User: What surface does this minibinder cover on its target, a phage tail assembly chaperone from Pyramidobacter?

Target sequence, possibly a single domain: MADEGTDVKALRDKPVLYPELEYVWNAFATLSGCRQFSIVGAGAIPVSEVLAYCDLMKIGDVEERSDILYLIQAMDNVFLSEINKTKSKTKAK

Starting binder: SNDDLIPRIIIITFEKKEGEIVALPISMPLLSKKEALEEAKKLLRNSTGKTYTIILFDKITRRIEIFKIESEESIEKVKRFLNN

Predicted structure:
């Protein structure tokens, strides 16, 4: 049994967010469900999905769209690094 | 000069406890350079039994970098990023 009490799922229920970043957090959470998966693992969030998200949310400012892309790709990079590290790590120590 | 006090750094924090897959960040505040450095130091102090990874995005220069907070070397790397 995974003891959720020890991990306290509340740590992920409501992150501390700067208000303008709420949409970025929501975008990352939503777009993580749109990943392509292959036999070798999880793929990156496609840039096209980020652009579609911006269009849907009526985010048209070029700098804002660029910031969103930078932030989403960085968060995706962190996630993929953890997935790849866990899969490639044959724990000997 | 108050450049170190101007809110400009988005810091995105991922916390990984052993055995967990971390999908979402736990924090995404907007901080000054000074506050971002102090936050990184706090994460290092709190890193027993867990790993912190942070993304720093400077909204003014539009530079972005990912740091694993593992040691004082990590803090020096953060400091260098913030001073550029």
């Amino acid at each position: 049994m995974a003891d959720e009490g020890t991990d306290v799922k509340a740590l992920r229920d409501k992150p501390v967010l700067y208000p303008e970043l709420e949409y970025v957090w929501n975008a990352f959470a939503t777009l993580s469900g749109c990943r392509q998966f292959s036999i070798v693992g999880a793929g990156a969030i496609p840039v096209s999905e980020v652009l579609a998200y911006c269009d849907l949310m009526k985010i048209g400012d070029v700098e804002e769209r660029s910031d969103i892309l930078y932030l989403i790709q960085a968060m995706d990079n962190v996630f993929l690094s953890e997935i790849n590290k866990t899969k490639s790590k044959t724990k000997a120590k | 000069s108050n450049d170190d006090l101007i809110p400009r750094i988005i810091i995105i924090t991922f916390e990984k406890k052993e055995g967990e897959i971390v999908a979402l960040p736990i924090s995404m505040p907007l901080l000054s350079k000074k506050e971002a450095l102090e936050e990184a130091k706090k994460l290092l102090r709190n890193s027993t039994g867990k790993t912190y990874t942070i993304i720093l995005f400077d909204k003014i220069t539009r530079r972005i970098e990912i740091f694993k907070i593992e040691s004082e070397e990590s803090i020096e790397k953060v400091k260098r990023f913030l001073n550029n």

Model: It covers a largely hydrophobic, helical face of the target that includes Leu21, Trp25, Phe28, Tyr70, Leu71, Ala74, Met75 and Val78. The target's Asp67 and Glu82 lie at the margins, as does a loop from Pro15 to Tyr18. The binder meets this surface mainly with four strands. All the structures and binding outcomes here are predictions, with no measured affinities behind them.

User: Call the best design so far the template, beginning with this one. What happens if the binder takes Ile10 to Val, Phe14 to Val and Val22 to Ala together?

Model: This candidate is predicted to bind worse, so the template stays. In strand 1, Val10 still reaches the target's Leu21 and Leu71, but Val14 keeps only Val78 and loses Met75. Loop position 22 gives up a faint contact with the target's Phe79. The binder also shifts, breaking the salt bridge from its Lys16 to Glu82. No single mutation can be blamed.

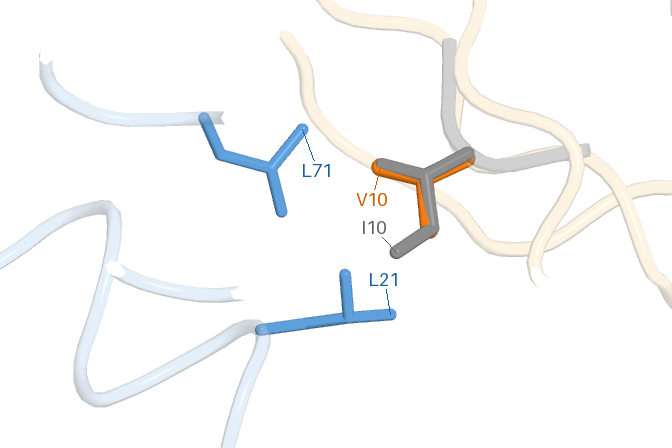
Ile10 to Val beside Leu21 and Leu71, with the old side chain gray, the new one orange and target residues blue. Each close-up shows one of several predicted models, with close polar atoms joined by dashes; the text follows the consensus of the predictions, so the two can differ.

User: What about Leu30 to Glu, Thr53 to Arg and Lys68 to Tyr?

Model: The trio is predicted to destabilize the complex severely, and no reliable binding arrangement emerges. In the template, Leu30 lies against the target's Tyr18 and Thr53 against its Val78, while Lys68 has no lasting contact. Putting charges at two packing positions may be the trouble, though the effects cannot be separated.

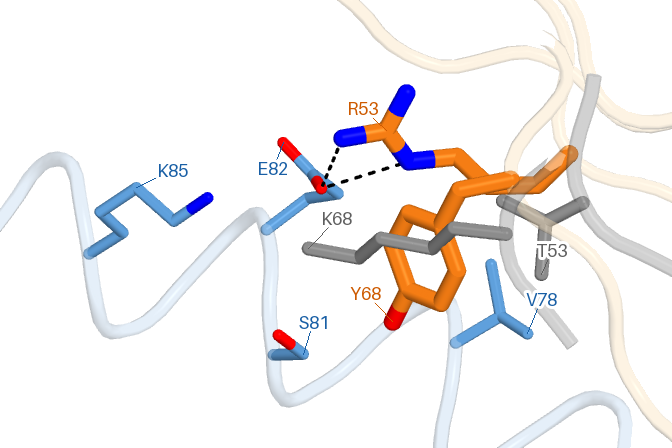
Thr53 to Arg and Lys68 to Tyr, with the target's Val78, Ser81, Glu82 and Lys85.

User: And Ile55 to Gly alone?

Model: It is expected to be a much weaker binder, again without a dependable placement. Ile55, in strand 3, covers the target's Ala74, Met75 and Val78. Glycine has no side chain to fill that space, and its flexibility may also loosen the strand.

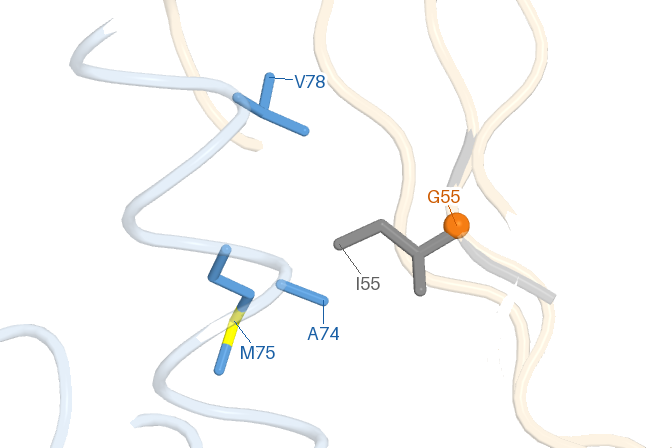
Ile55 to Gly, laid onto the template's pose, near the target's Ala74, Met75 and Val78.

User: How does Pro25 to Leu fare in strand 2?

Model: The candidate is predicted to bind far worse. The proline nestles against the target's Trp25, Phe28 and Met75. Leucine keeps Trp25 but trades the other two for Leu17, and as the binder moves, its Leu24 loses Phe28 and Ala29. Proline's compact ring probably fits this aromatic patch in a way the longer side chain cannot.

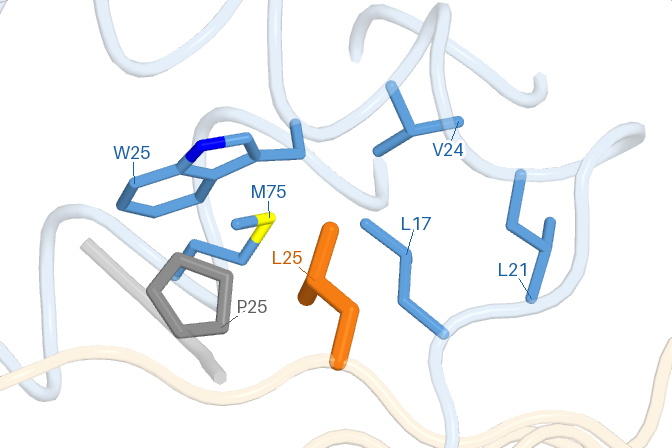
Pro25 to Leu, with the old binder laid onto the new pose, among the target's Leu17, Leu21, Val24, Trp25 and Met75.

User: What does Pro29 to Met do in the same strand?

Model: It is predicted to stabilize the complex, and this candidate becomes the template. Pro29 only grazes the target's Val16 and Tyr18, whereas methionine settles against Tyr18. The binder's Val22 also gains Phe79, although its Ile21 and Leu24 lose some packing. A flexible, nonpolar side chain plausibly covers the tyrosine ring better.

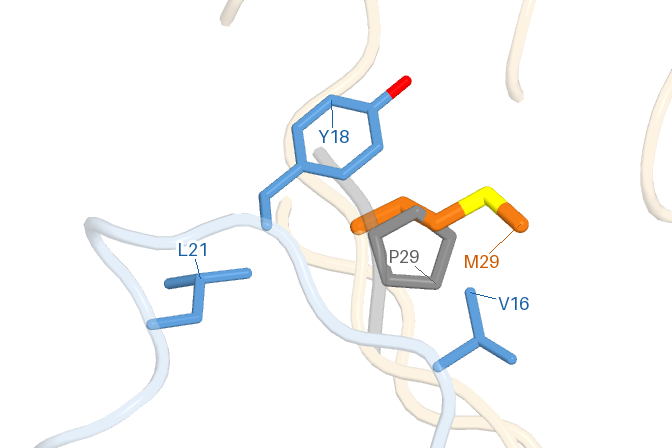
Pro29 to Met beside the target's Val16, Tyr18 and Leu21.

User: With Met29 in place, what comes of Val22 to Ala, Ile55 to Val and Phe81 to Trp?

Model: The result is expected to be a stronger binder, so all three mutations join the template. Ala22 merely brushes the target's Phe79 and Ile83, Val55 keeps Ala74 but loses Met75 and Val78, and position 81, in the binder's second helix, has no steady target contact before or after. Elsewhere, the binder's Ser27 gains Val16 and its Met28 gains Met75. Smaller side chains might let strand 2 seat better, but the contacts do not single out a cause.

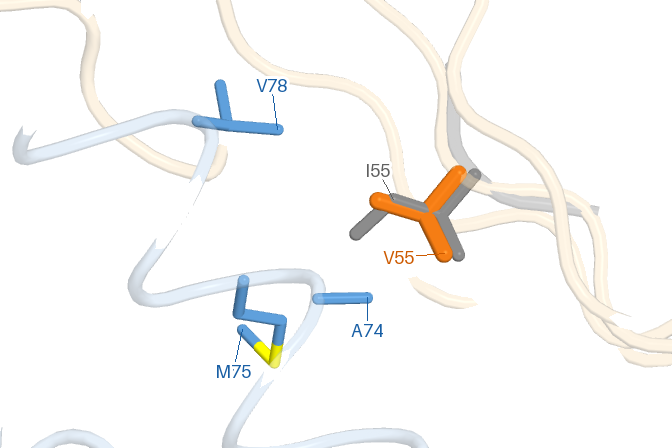
Ile55 to Val facing the target's Ala74, Met75 and Val78.

User: Suppose Ile12 goes to Arg.

Model: That is predicted to destabilize the complex greatly, leaving no trustworthy docked structure. Ile12, in strand 1, rests on the target's Met75. Arginine would likely push a bulky charge into a hydrophobic area with nothing to pair with.

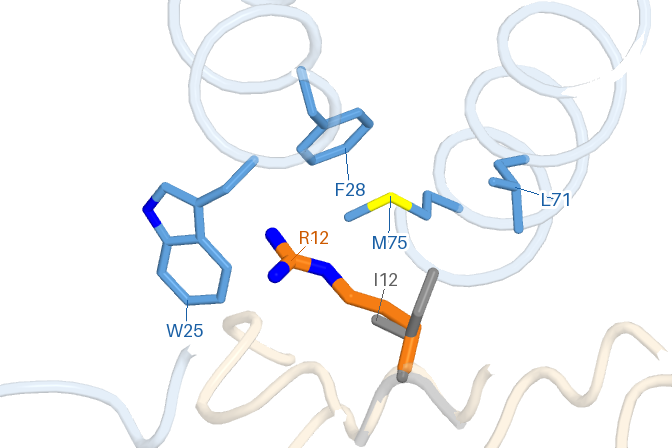
Ile12 to Arg, laid onto the template's pose, near the target's Trp25, Phe28, Leu71 and Met75.

User: What about Met29 to Glu?

Model: The candidate is predicted to bind worse. In the current template, Met29 contacts both Val16 and Tyr18 of the target, while glutamate just skims Leu17. The binder's neighboring Met28 also loses its backbone hydrogen bond to Val16 and its contact with Met75. A carboxylate on a shorter chain seems a poor cover for this loop.

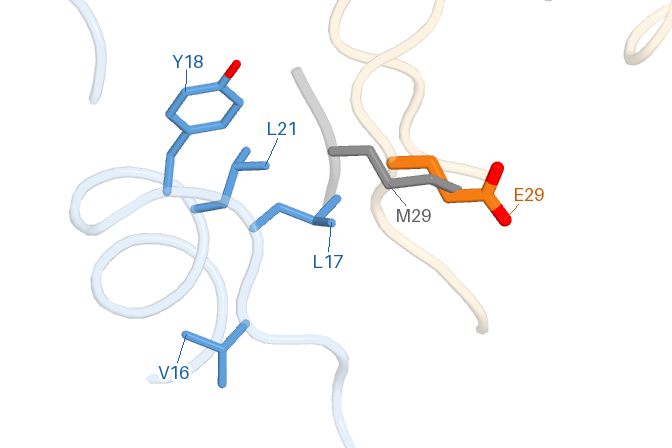
Met29 to Glu with the target's Val16, Leu17, Tyr18 and Leu21.

User: And Phe14 to Thr?

Model: A much weaker binder is expected. Phenylalanine spans the target's Met75 and Val78, but threonine reaches only Val78, and the binder's nearby Lys16 stops packing against Glu82. A small, polar side chain probably leaves this hydrophobic spot underfilled.

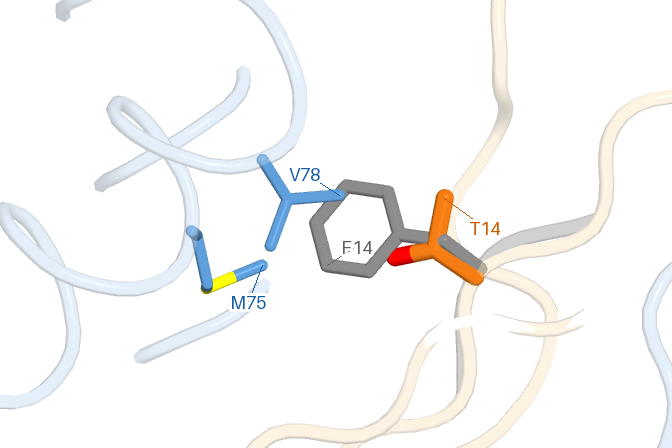
Phe14 to Thr next to the target's Met75 and Val78.

User: How does Ala22 to Glu compare?

Model: It is predicted to bind about as well as the template, which is kept. Glutamate leans on the target's Phe79, where alanine has only glancing contact with Phe79 and Ile83. From this loop, the charge can presumably stay in water.

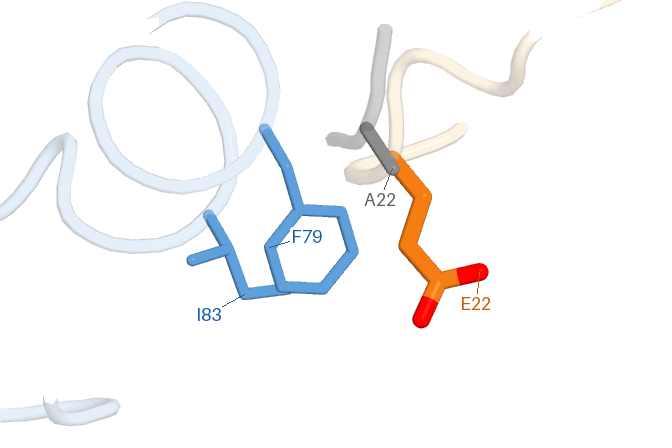
Ala22 to Glu near the target's Phe79 and Ile83.

User: What if Phe14 becomes Trp?

Model: Predicted binding is essentially unchanged, so Phe14 stays. Tryptophan contacts the target's Met75 and Val78 just as phenylalanine does, suggesting that either aromatic ring can bridge them. The binder's Ala23 picks up Phe79 and Ile83, while its Thr53 loses Val78 and its Ile66 loses Ala74.

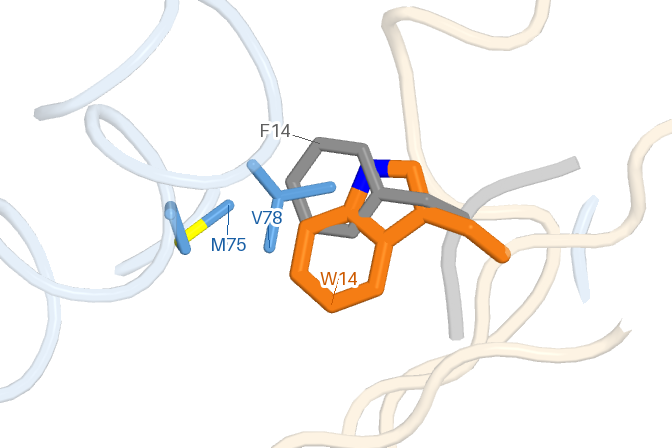
Phe14 to Trp beside the target's Met75 and Val78.

User: What is the effect of Ser27 to Thr?

Model: It is predicted neither to stabilize nor to destabilize the complex, and is not carried forward. Serine sits against the target's Val16, and threonine lightly touches Pro15 and Val16. The added methyl group apparently finds little to grip.

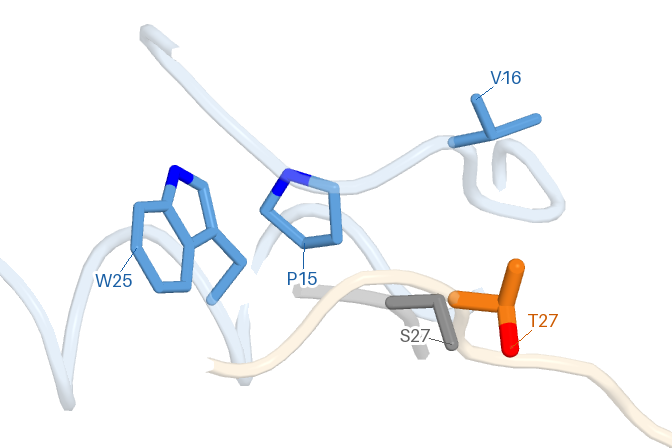
Ser27 to Thr with the target's Pro15, Val16 and Trp25.

User: And next door, Ile26 to Arg?

Model: The candidate is expected to be a comparable binder, leaving the template as it is. Ile26 makes a backbone-to-backbone hydrogen bond with the target's Val16, whereas Arg26 bonds to the backbone of its Asp13. One polar link may simply stand in for another.

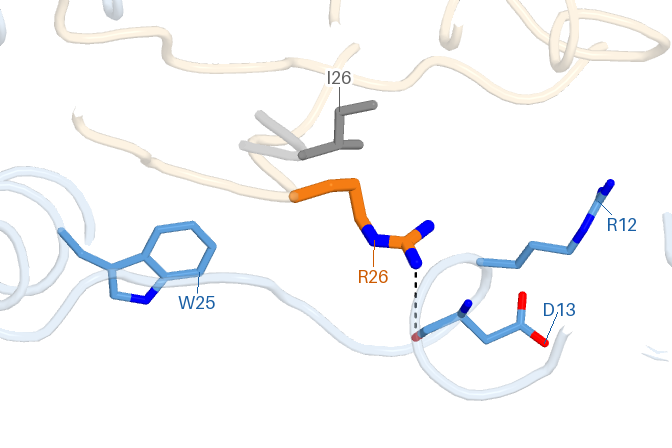
Ile26 to Arg near the target's Arg12, Asp13 and Trp25.

User: What happens with Ile21 to Glu, Ile26 to Val and Met29 to Lys together?

Model: They are predicted to leave binding much the same, and none is adopted. Glu21 exchanges packing on the target's Ile83 for faint contacts with Glu82, Ile83 and Thr86. Val26 keeps the backbone bond to Val16, and Lys29 still lies on Val16 and Tyr18. Lysine's long hydrocarbon stem may mimic methionine where glutamate does not, though the other mutations could mask a cost.

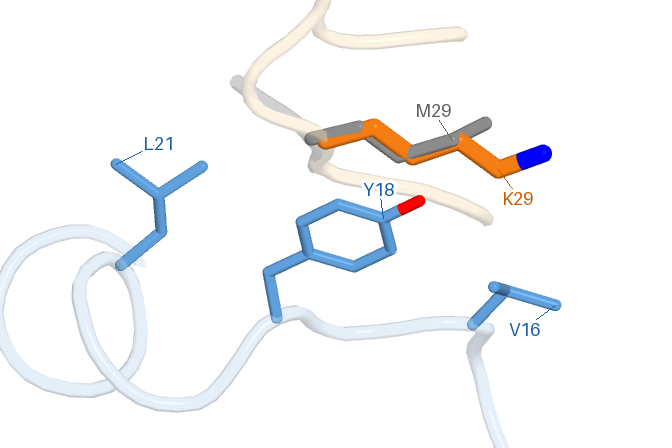
Met29 to Lys beside the target's Val16, Tyr18 and Leu21.

User: How about Ser27 to Ala, Met29 to Val and Arg62 to Tyr?

Model: This combination is predicted to bind much worse. Ala27 hardly reaches the target's Val16 and Trp25, and Val29 holds Val16 but loses Tyr18. In strand 4, Arg62 packs against the target's Glu63 and forms a salt bridge with Asp67, while tyrosine offers a hydrogen bond to Asp67 and packing on Tyr70. Losing the charge pair and uncovering Tyr18 are both plausible costs, but neither is isolated here.

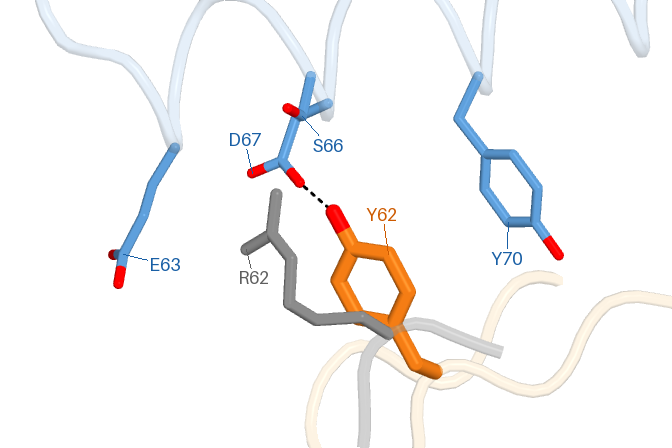
Arg62 to Tyr among the target's Glu63, Ser66, Asp67 and Tyr70.

User: What does Ala23 to Pro bring?

Model: Little change in binding is predicted, so alanine remains. Both residues contact the target's Glu82 from the binder's loop. Proline adds Val78, but the binder's Lys16 no longer packs on Glu82, which may even things out.

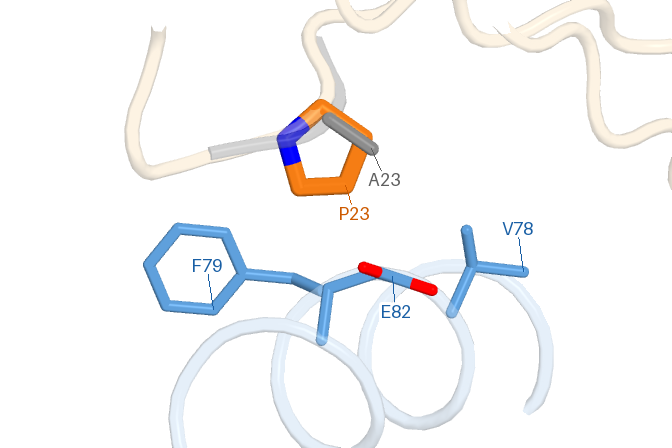
Ala23 to Pro with the target's Val78, Phe79 and Glu82.

User: And Phe14 to Leu?

Model: It is expected to be a weaker binder. Leucine keeps the target's Val78 but misses Met75, as valine and threonine do. New contacts, including a salt bridge from the binder's Glu15 to the target's Arg12, do not make up the difference. Hydrophobicity alone seems insufficient here without an aromatic ring's reach.

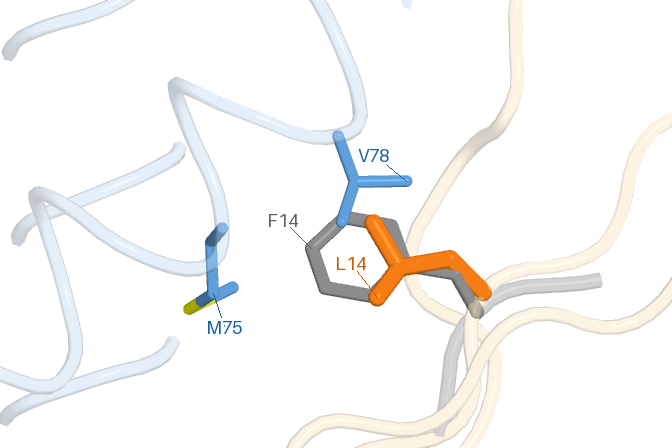
Phe14 to Leu facing the target's Met75 and Val78.

User: What about Ile26 to Val by itself?

Model: The candidate is predicted to bind on a par with the template, and Ile26 is retained. Valine grazes the target's Pro15, Val16 and Trp25, and the backbone bond to Val16 is absent. That bond survives with Val26 in the earlier triple mutation, so it may be marginal.

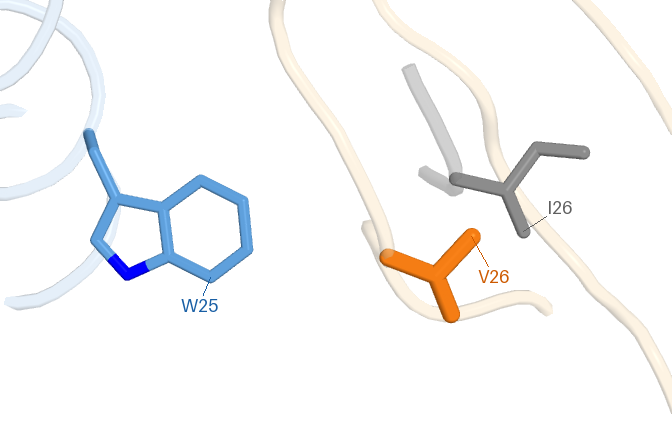
Ile26 to Val beside the target's Trp25.

User: And Ile21 to Leu?

Model: It is expected to be neither a stronger nor a weaker binder, so the template stands. Isoleucine contacts the target's Ile83, while leucine lies against Val78, Phe79 and Glu82. The binder's loop appears to have several equivalent ways to rest on this helix.

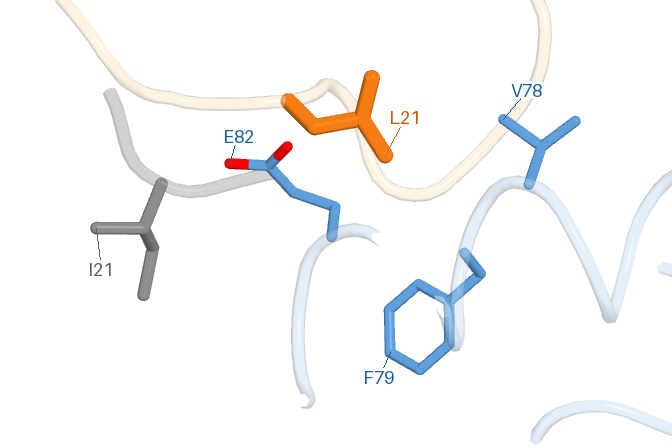
Ile21 to Leu, with the old binder laid onto the new pose, near the target's Val78, Phe79 and Glu82.

User: Which design comes out best overall?

Model: The template carrying Val22 to Ala, Pro29 to Met, Ile55 to Val and Phe81 to Trp. It is predicted to bind far better than the starting design, and its interface is modelled with confidence.

Final binder: SNDDLIPRIIIITFEKKEGEIAALPISMMLLSKKEALEEAKKLLRNSTGKTYTIVLFDKITRRIEIFKIESEESIEKVKRWLNN

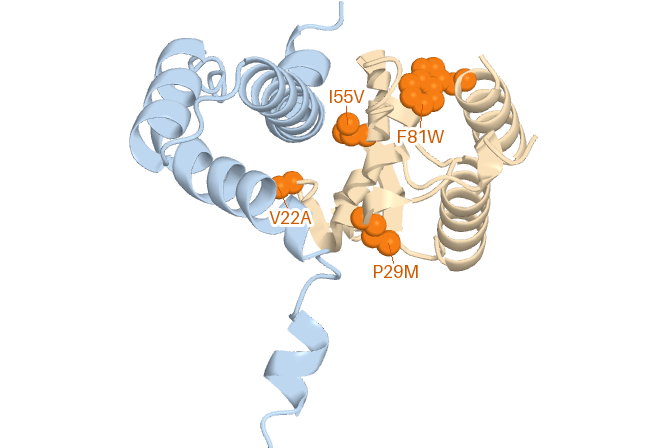
The final complex, with the target pale blue, the binder pale orange and the side chains that differ from the start as orange spheres.

User: So what does this target want from a binder?

Model: The predictions favor close hydrophobic cover of its helices. On the binder, that means nonpolar Ile12 against Met75, an aromatic ring at 14 spanning Met75 and Val78, compact Pro25 against Trp25 and Phe28, and valine or isoleucine at 55 over Ala74. The binder's Ile10, Phe57, Ile64 and Ile66 complete that cover, though none is tested alone.

Along the target's loop, the binder's Met28 makes backbone hydrogen bonds to Val16 and Tyr18, and the predictions favor a long side chain such as methionine at 29 to lie on Tyr18. At the margins, the final binder pairs Arg62 with the target's Asp67, and Lys16 and Lys68 with its Glu82, although their separate worth is unknown. Binder positions 21 to 23, 26 and 27 accept the single mutations tried with little predicted change.

The predictions argue against arginine at 12, smaller nonaromatic residues at 14, leucine at 25, glutamate at 29 and glycine at 55.